Mutating a minibinder against a gamma carbonic anhydrase family protein

Our target was a gamma carbonic anhydrase family protein from a Syntrophomonadaceae bacterium, or possibly one domain of it: MVLRLPNLTNLLTTEGKVWIAPTTVIIGGVEIGTQTCIGPNSVLRGDLNRITIGSMTSIQEDSFIETKETFGVVIGNRVSIGHNSILTGCRVGDGAIIGDQVSILEGAEIGEGAVIKSGTIIYQGQCIPPHVVVEGSPAHSVRSLTEEEIFRKQKYRQHVEQIWEALNNSETKDKLTA

Our starting binder had 74 residues: MSRKEERALKKLAKEYMELFQQAKQGKISEKQFRRLLAKIRKKEEKINRKNPSNYRKNKAKIVKYMVELYEKLQ

Modelled complex:
């Protein structure tokens, strides 16, 4: 479901292929980069401000992305966002991994490649450094990522790209075999 | 979530959809649209502050009610 607002020039994609589950709701000004996947029942609410989502990013089921009057949402490339997470008026750097049931409040900034563990609450205006593991409420840095963990993130990113390709091929094959 | 809270969310969804229709019809300026939208959003945030444990459910329900109203207008 896509609710267009009359003052927006670009609603869904810039160029290339995206996969958006039929039950996902998009409101207002939302830009989505190529090869990005958005899972079922998620909500992208770009009504007060714009939402920009990069390429090769994955958003799992039941997640809520919303803007505030003075805060848009910018989600970078190759970001992973888990189930039931709420991102409000924030910036998420490239390659960040956001877990399940994470809350990110307006004005917060998530550094490149940061890992936000499931259940974490990142309060208003909090800045998370790049390549750290964060947990808790209030959120705090647990440690920096090891080289092995950075390598695993690269393999995970490759896995997300493979899943995206499989979903596209499945839809095409289903139509051909029907 | 109480029946009072649910009625308040439904009322807000109506306010959002009426505002979106006015903007679609060209009846209000972009400046007016943003001002009125911010007012409705502040009402929503007040409801969410009253019962923080329902925050996730309330966000989903407002959007669900908006979609239901939108579909009726099509």
């Amino acid at each position: 479901m896509v609710l267009r607002l009359p003052n927006l020039t670009n609603l869904l994609t810039t160029e290339g292929k995206v996969w958006i589950a039929p039950t996902t709701v998009i409101i207002g000004g939302v830009e989505i980069g190529t090869q990005t996947c958005i899972g079922p029942n998620s909500v992208l609410r770009g009504d007060l401000n714009r939402i920009t989502i990069g390429s090769m990013t994955s958003i799992q089921e039941d997640s809520f992305i919303e803007t505030k009057e003075t805060f848009g949402v910018v989600i970078g490339n190759r970001v992973s966002i888990g189930h039931n997470s709420i991102l409000t008026g924030c910036r998420v750097g490239d390659g960040a991994i956001i877990g399940d049931q994470v809350s990110i409040l307006e004005g917060a900034e998530i550094g490149e490649g940061a890992v936000i563990k499931s259940g974490t609450i990142i309060y208003q205006g909090q800045c998370i450094p790049p390549h750290v593991v964060v947990e808790g409420s209030p959120a705090h840095s647990v440690r920096s990522l090891t080289e092995e963990e950075i390598f695993r993130k690269q393999k995970y990113r490759q896995h997300v790209e493979q899943i995206w390709e499989a979903l596209n091929n499945s839809e095409t094959k289903d139509k051909l075999t029907a | 979530m109480s029946r009072k809270e649910e009625r308040a969310l439904k009322k807000l969804a109506k306010e959002y959809m009426e505002l979106f229709q006015q903007a679609k019809q060209g009846k209000i300026s972009e400046k007016q649209f943003r001002r009125l939208l911010a007012k409705i959003r502040k009402k929503e945030e007040k409801i969410n502050r009253k019962n923080p444990s329902n925050y996730r459910k309330n966000k989903a329900k407002i959007v669900k009610y908006m979609v239901e109203l939108y579909e009726k207008l099509q």

The target's site offered a hydrophobic stretch, including L3, V25, I27, V43, F64 and I86, and a charged patch of R45, D47, E66, K68 and E69. The binder's third helix covered much of the hydrophobic stretch, its second faced the charges, and its first reached target L3, L5 and R45. Every structure and binding outcome here was computed, not measured. Each round mutated the best binder so far, the incumbent.

1. With E30->P, L37->F and R56->L, the binder was predicted to bind far less avidly. Binder L37 had rested against target D47 and L48, R56 had hydrogen-bonded to target N84, Q101 and S103, and E30 had only grazed the target. The variant could not be placed reliably. Proline may have disturbed the second helix, but we could not single out a culprit, and the starting design stayed.

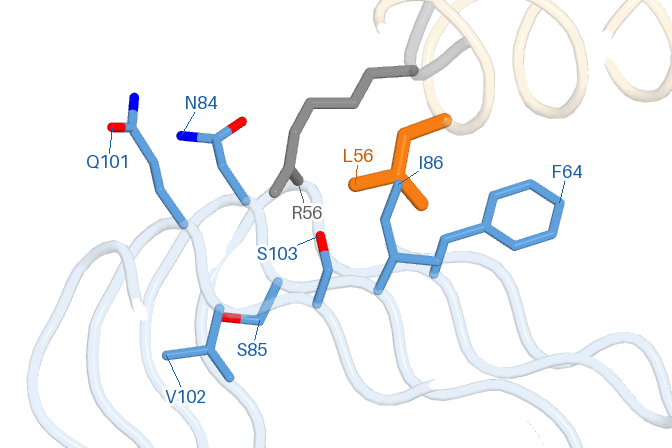
R56->L, overlaid on the earlier pose, with the old side chain gray, the new one orange, and target residues including N84, I86 and Q101 blue. Only one of the repeated predictions is pictured each time, with dashes for its possible hydrogen bonds; a bond that most other predictions lack is treated as absent in the text.

2. Given A60->H, the binder was expected to bind far more readily. Alanine had scarcely reached target F64, whereas histidine lay against target F64 and D62 and hydrogen-bonded to the latter's backbone. Its polar ring apparently filled unused space while satisfying a backbone group. This became the incumbent.

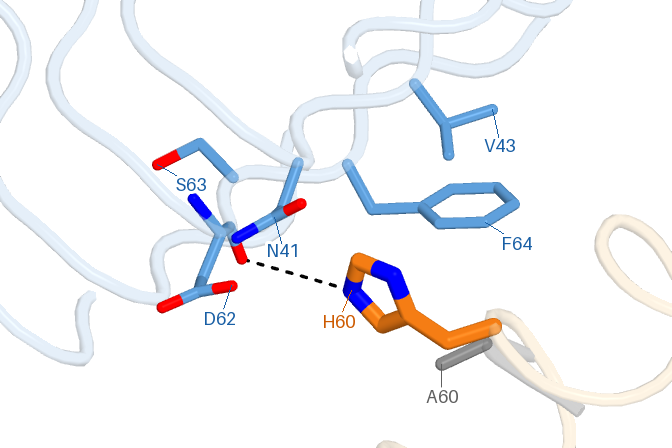
A60->H beside target D62 and F64.

3. The E30->D, E44->A, R56->E variant showed poorer predicted binding and was dropped. Binder position 30 left target L8, position 44 lost its salt bridge to target R45, and E56 still hydrogen-bonded to target N84. Binder Y16 and E45 also lost their bonds to target R45 and K68, respectively, suggesting a looser hold on the charged patch.

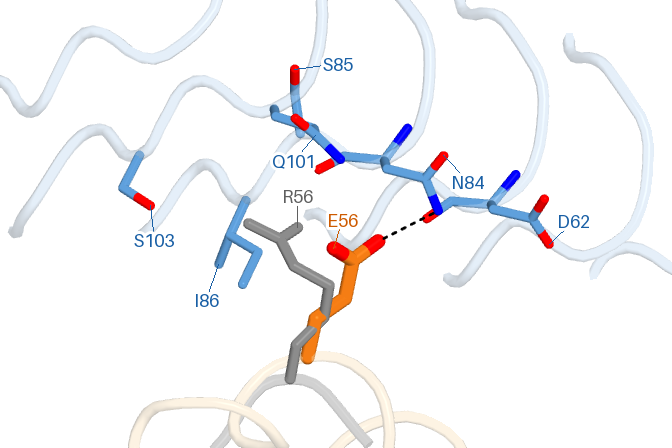
R56->E beside target D62, N84 and I86.

4. For R56->K, I62->V and V63->A, modelled binding was far lower, so the incumbent stood. Lysine kept a backbone hydrogen bond to target N84, and position 62 gave up only a glancing contact. Binder V63, however, had nestled among target V25, I27, V43 and F64, of which alanine reached only V43. Lost hydrophobic packing was a plausible cause, though not an isolated one.

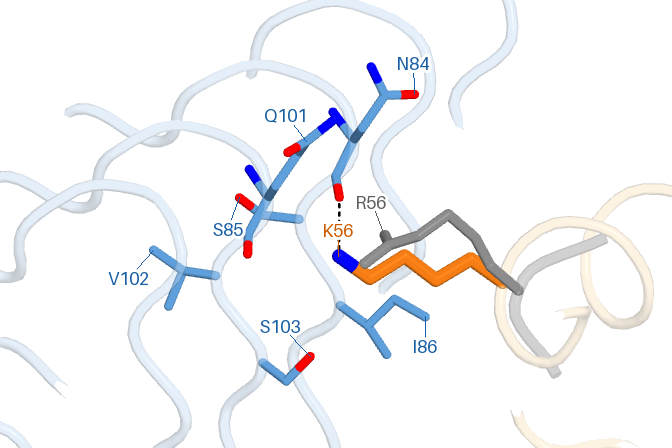
R56->K beside target N84, I86 and Q101.

5. Computed binding for V67->M was essentially unaltered. Methionine kept valine's contacts with target M1 and V25 and extended to target L3, which binder F20 now touched too. The extra packing brought no evident benefit, and valine stayed.

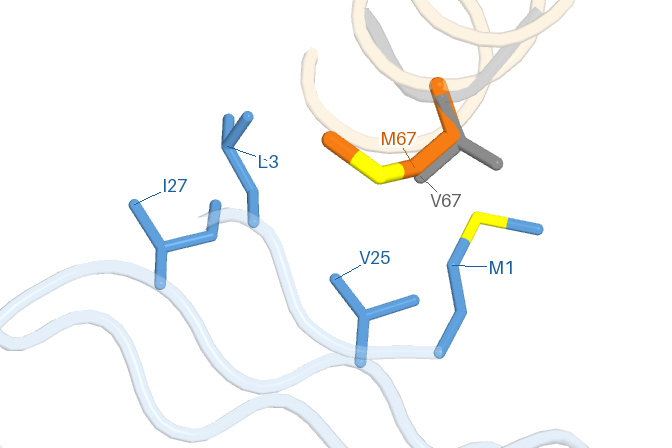
V67->M among target M1, L3 and V25.

6. With R41->D, the binder was predicted to bind far less avidly. Arginine had formed salt bridges with target D47 and E66, hydrogen-bonded to the backbone of target T67, and leaned on target R45 and L48. Aspartate yielded no trustworthy pose, probably because it put a short, negative side chain near the target's acids. It was discarded.

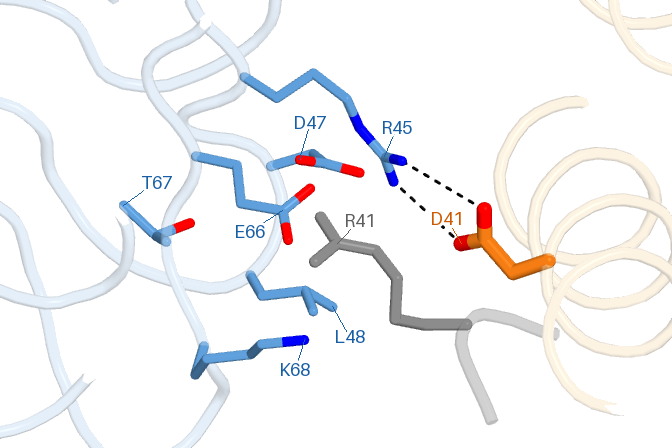
R41->D beside target R45, D47 and E66.

7. Carrying R41->L, V63->N and M66->I, the binder was expected to bind much as before. Leucine lost arginine's salt bridges but touched target D47 and L48. Asparagine retained target V43 and F64 and hydrogen-bonded to target E66, while isoleucine met target R45. Binder Y16 gained contacts and H60 lost some. Gains may have offset losses, and the incumbent remained.

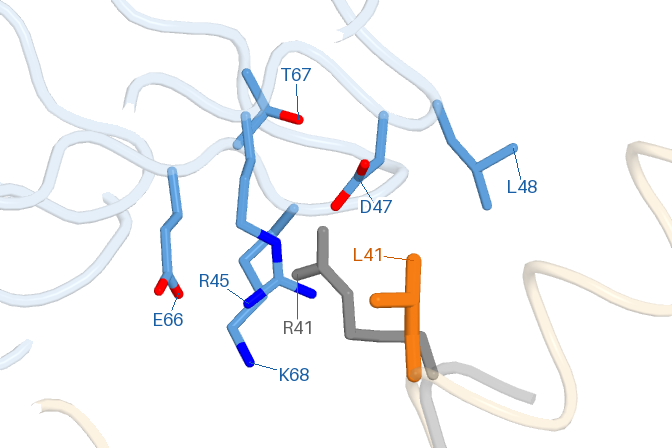
R41->L beside target R45, D47 and L48.

8. The F33->L, A38->L, R56->L variant showed better predicted binding, and all three mutations were kept. Binder position 33 let go of target L5, but L38 settled against target L48 and E69, which alanine had hardly reached. Binder L56 traded a backbone hydrogen bond for packing across target F64, N84 and I86. Closer packing likely helped, though the credit could not be divided. R56->L had also appeared in round 1, so suspicion there shifted toward its companions.

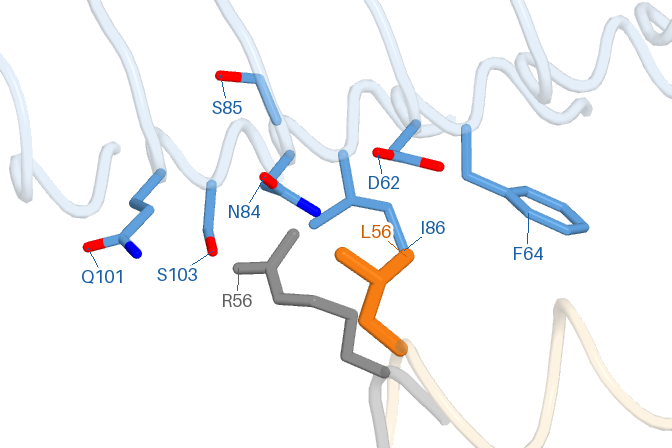
R56->L beside target F64, N84 and I86.

9. For Y16->D, modelled binding was far lower. Tyrosine had only brushed target R45, and aspartate formed a salt bridge with it. Yet the binder shifted, its E44 lost the bridge to that same arginine, and its R34 lost a hydrogen bond to target E69. The new pairing seemingly came at the expense of a better arrangement, so tyrosine stayed.

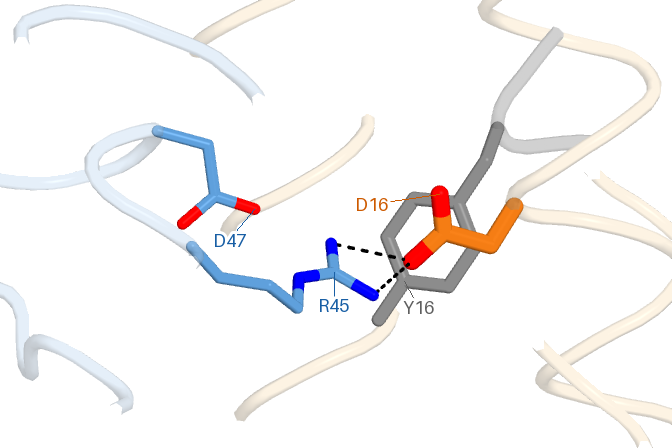
Y16->D beside target R45 and D47.

10. Computed binding for F20->Y was tighter. Phenylalanine had touched target L5 and I27. Tyrosine kept both, added target L3, and hydrogen-bonded to target D47. The hydroxyl apparently suited this border between hydrophobic and charged surface, outweighing losses elsewhere, including the bridge from binder R41 to target E66. This became the incumbent.

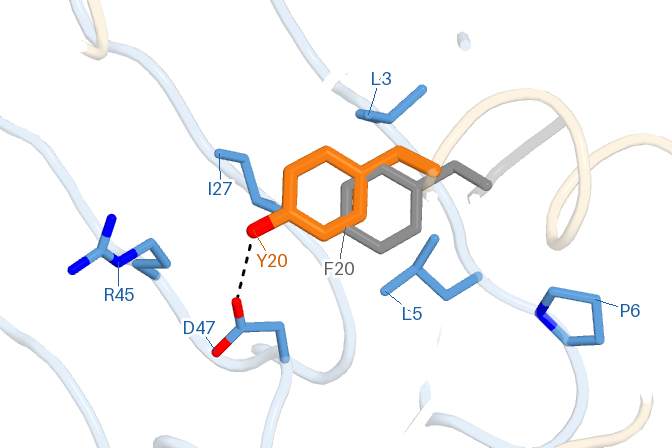
F20->Y among target L3, L5, I27 and D47.

11. With R34->N, L37->H and H60->L, the binder was predicted to bind far less avidly. Position 34 lost its salt bridge to target E69, and position 60 kept its packing but lost the backbone bond to target D62. Binder H37 hydrogen-bonded to target D47, while binder Y20 ceased to. Any of these changes could have mattered, and none was kept.

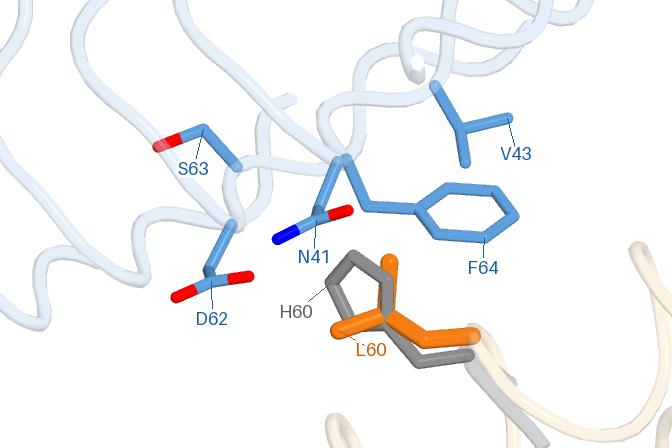
H60->L beside target D62 and F64.

12. Given Y16->D, this time alongside Y20, the binder was expected to bind far less readily. Aspartate again replaced a faint contact with a salt bridge to target R45, and again the pose moved. Binder Y20 lost packing against target D47, as did binder L37 against target L48. The repeat suggested that Y16 helped seat the binder, and it was retained.

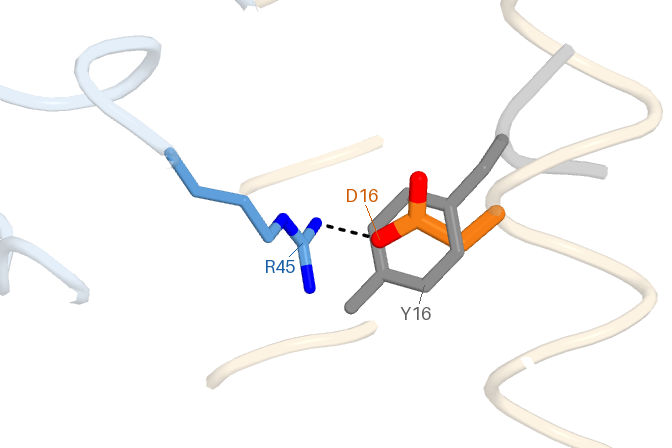
Y16->D beside target R45.

13. The Y20->L, R34->L, R41->D variant showed far poorer predicted binding and was set aside. It removed the tyrosine's hydrogen bond to target D47 and the arginines' bridges to target E69 and D47, and no dependable pose emerged. After round 6, R41->D alone seemed enough to explain this, so we learned little about the other two.

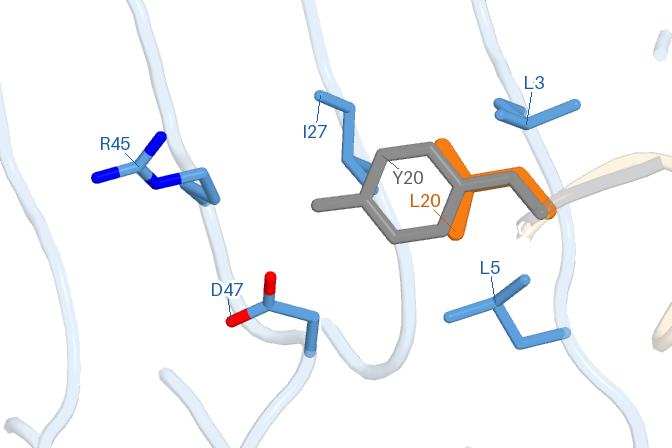
Y20->L, overlaid on the earlier pose, beside target L3, L5, I27 and D47.

14. For Y20->L, A23->L and L56->Q, modelled binding was lower. Of tyrosine's partners, binder L20 kept only target L5, and position 23 went from marginal contact to nothing lasting. Glutamine gained backbone hydrogen bonds to target D62 and N84 but left target F64. The new bonds apparently could not repay the losses, and the incumbent held.

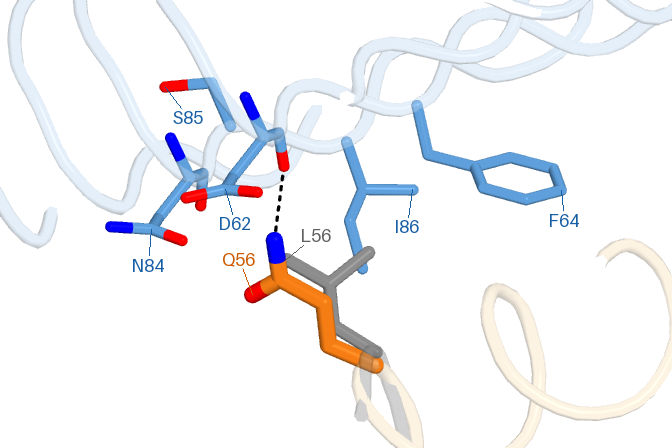
L56->Q beside target D62, F64 and N84.

15. Computed binding for L38->F was about the same. Leucine had sat against target L48 and E69, whereas the larger ring merely skimmed them. The contacts did not explain why this cost so little. Leucine stayed.

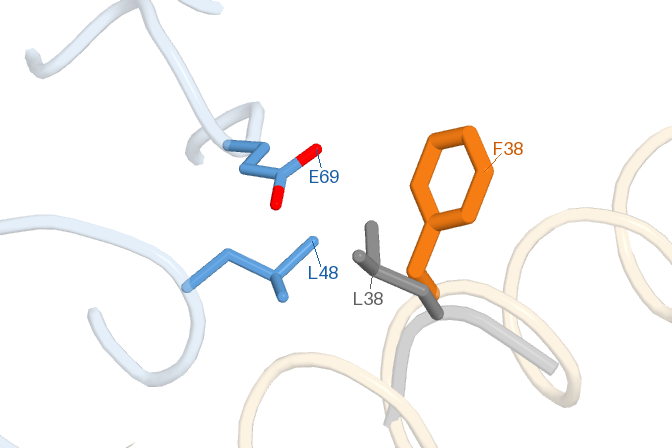
L38->F beside target L48 and E69.

16. With Y55->L, the binder was predicted to bind much as before. Both side chains rested on target I86, suggesting that an aromatic ring was dispensable there. Binder E45 regained a salt bridge to target K68 without evident benefit, and the mutation was not kept.

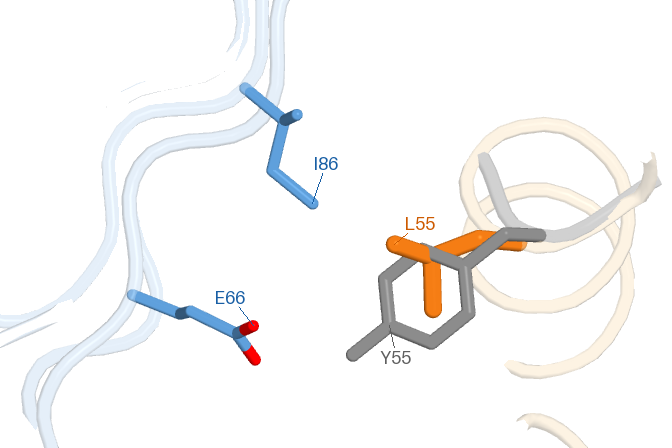
Y55->L beside target E66 and I86.

The best design was therefore the one from round 10, carrying F20->Y, F33->L, A38->L, R56->L and A60->H. Its interface was confidently modelled, and its predicted binding was far better than at the start. Here is its sequence: MSRKEERALKKLAKEYMELYQQAKQGKISEKQLRRLLLKIRKKEEKINRKNPSNYLKNKHKIVKYMVELYEKLQ

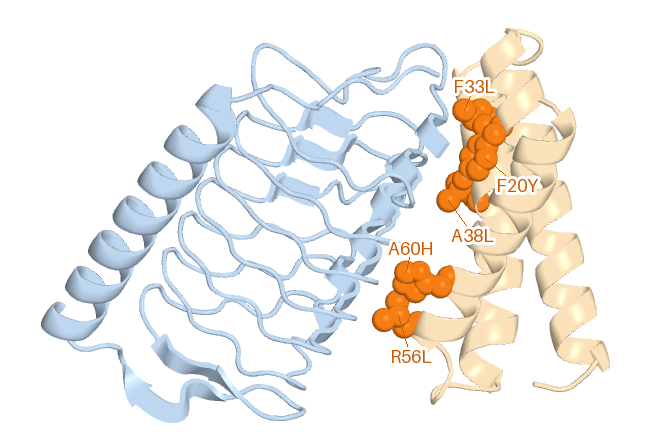
The final complex, with the target pale blue, the binder pale orange, and side chains that differ from the start as orange spheres.

So what did this target want? The predictions favored rings that both packed and hydrogen-bonded: binder H60 against target D62 and F64, and binder Y20 between target L3, L5, I27 and D47. Each was supported by a single mutation. With less certainty, because mutations came together, they favored binder L56 and V63 on the hydrophobic surface around target F64, and binder L37 and L38 against target L48. Across the charged patch, the favored design paired binder R34, R41 and E44 with target E69, D47 and R45, respectively, although leucine at 41 was tolerated in one combination. Binder positions 38, 55 and 67 each accepted another hydrophobic side chain without gain.

The predictions most clearly disfavored aspartate at binder positions 16 and 41, and more tentatively proline at 30 and alanine at 63. They favored keeping the binder well seated over adding a salt bridge that moved it.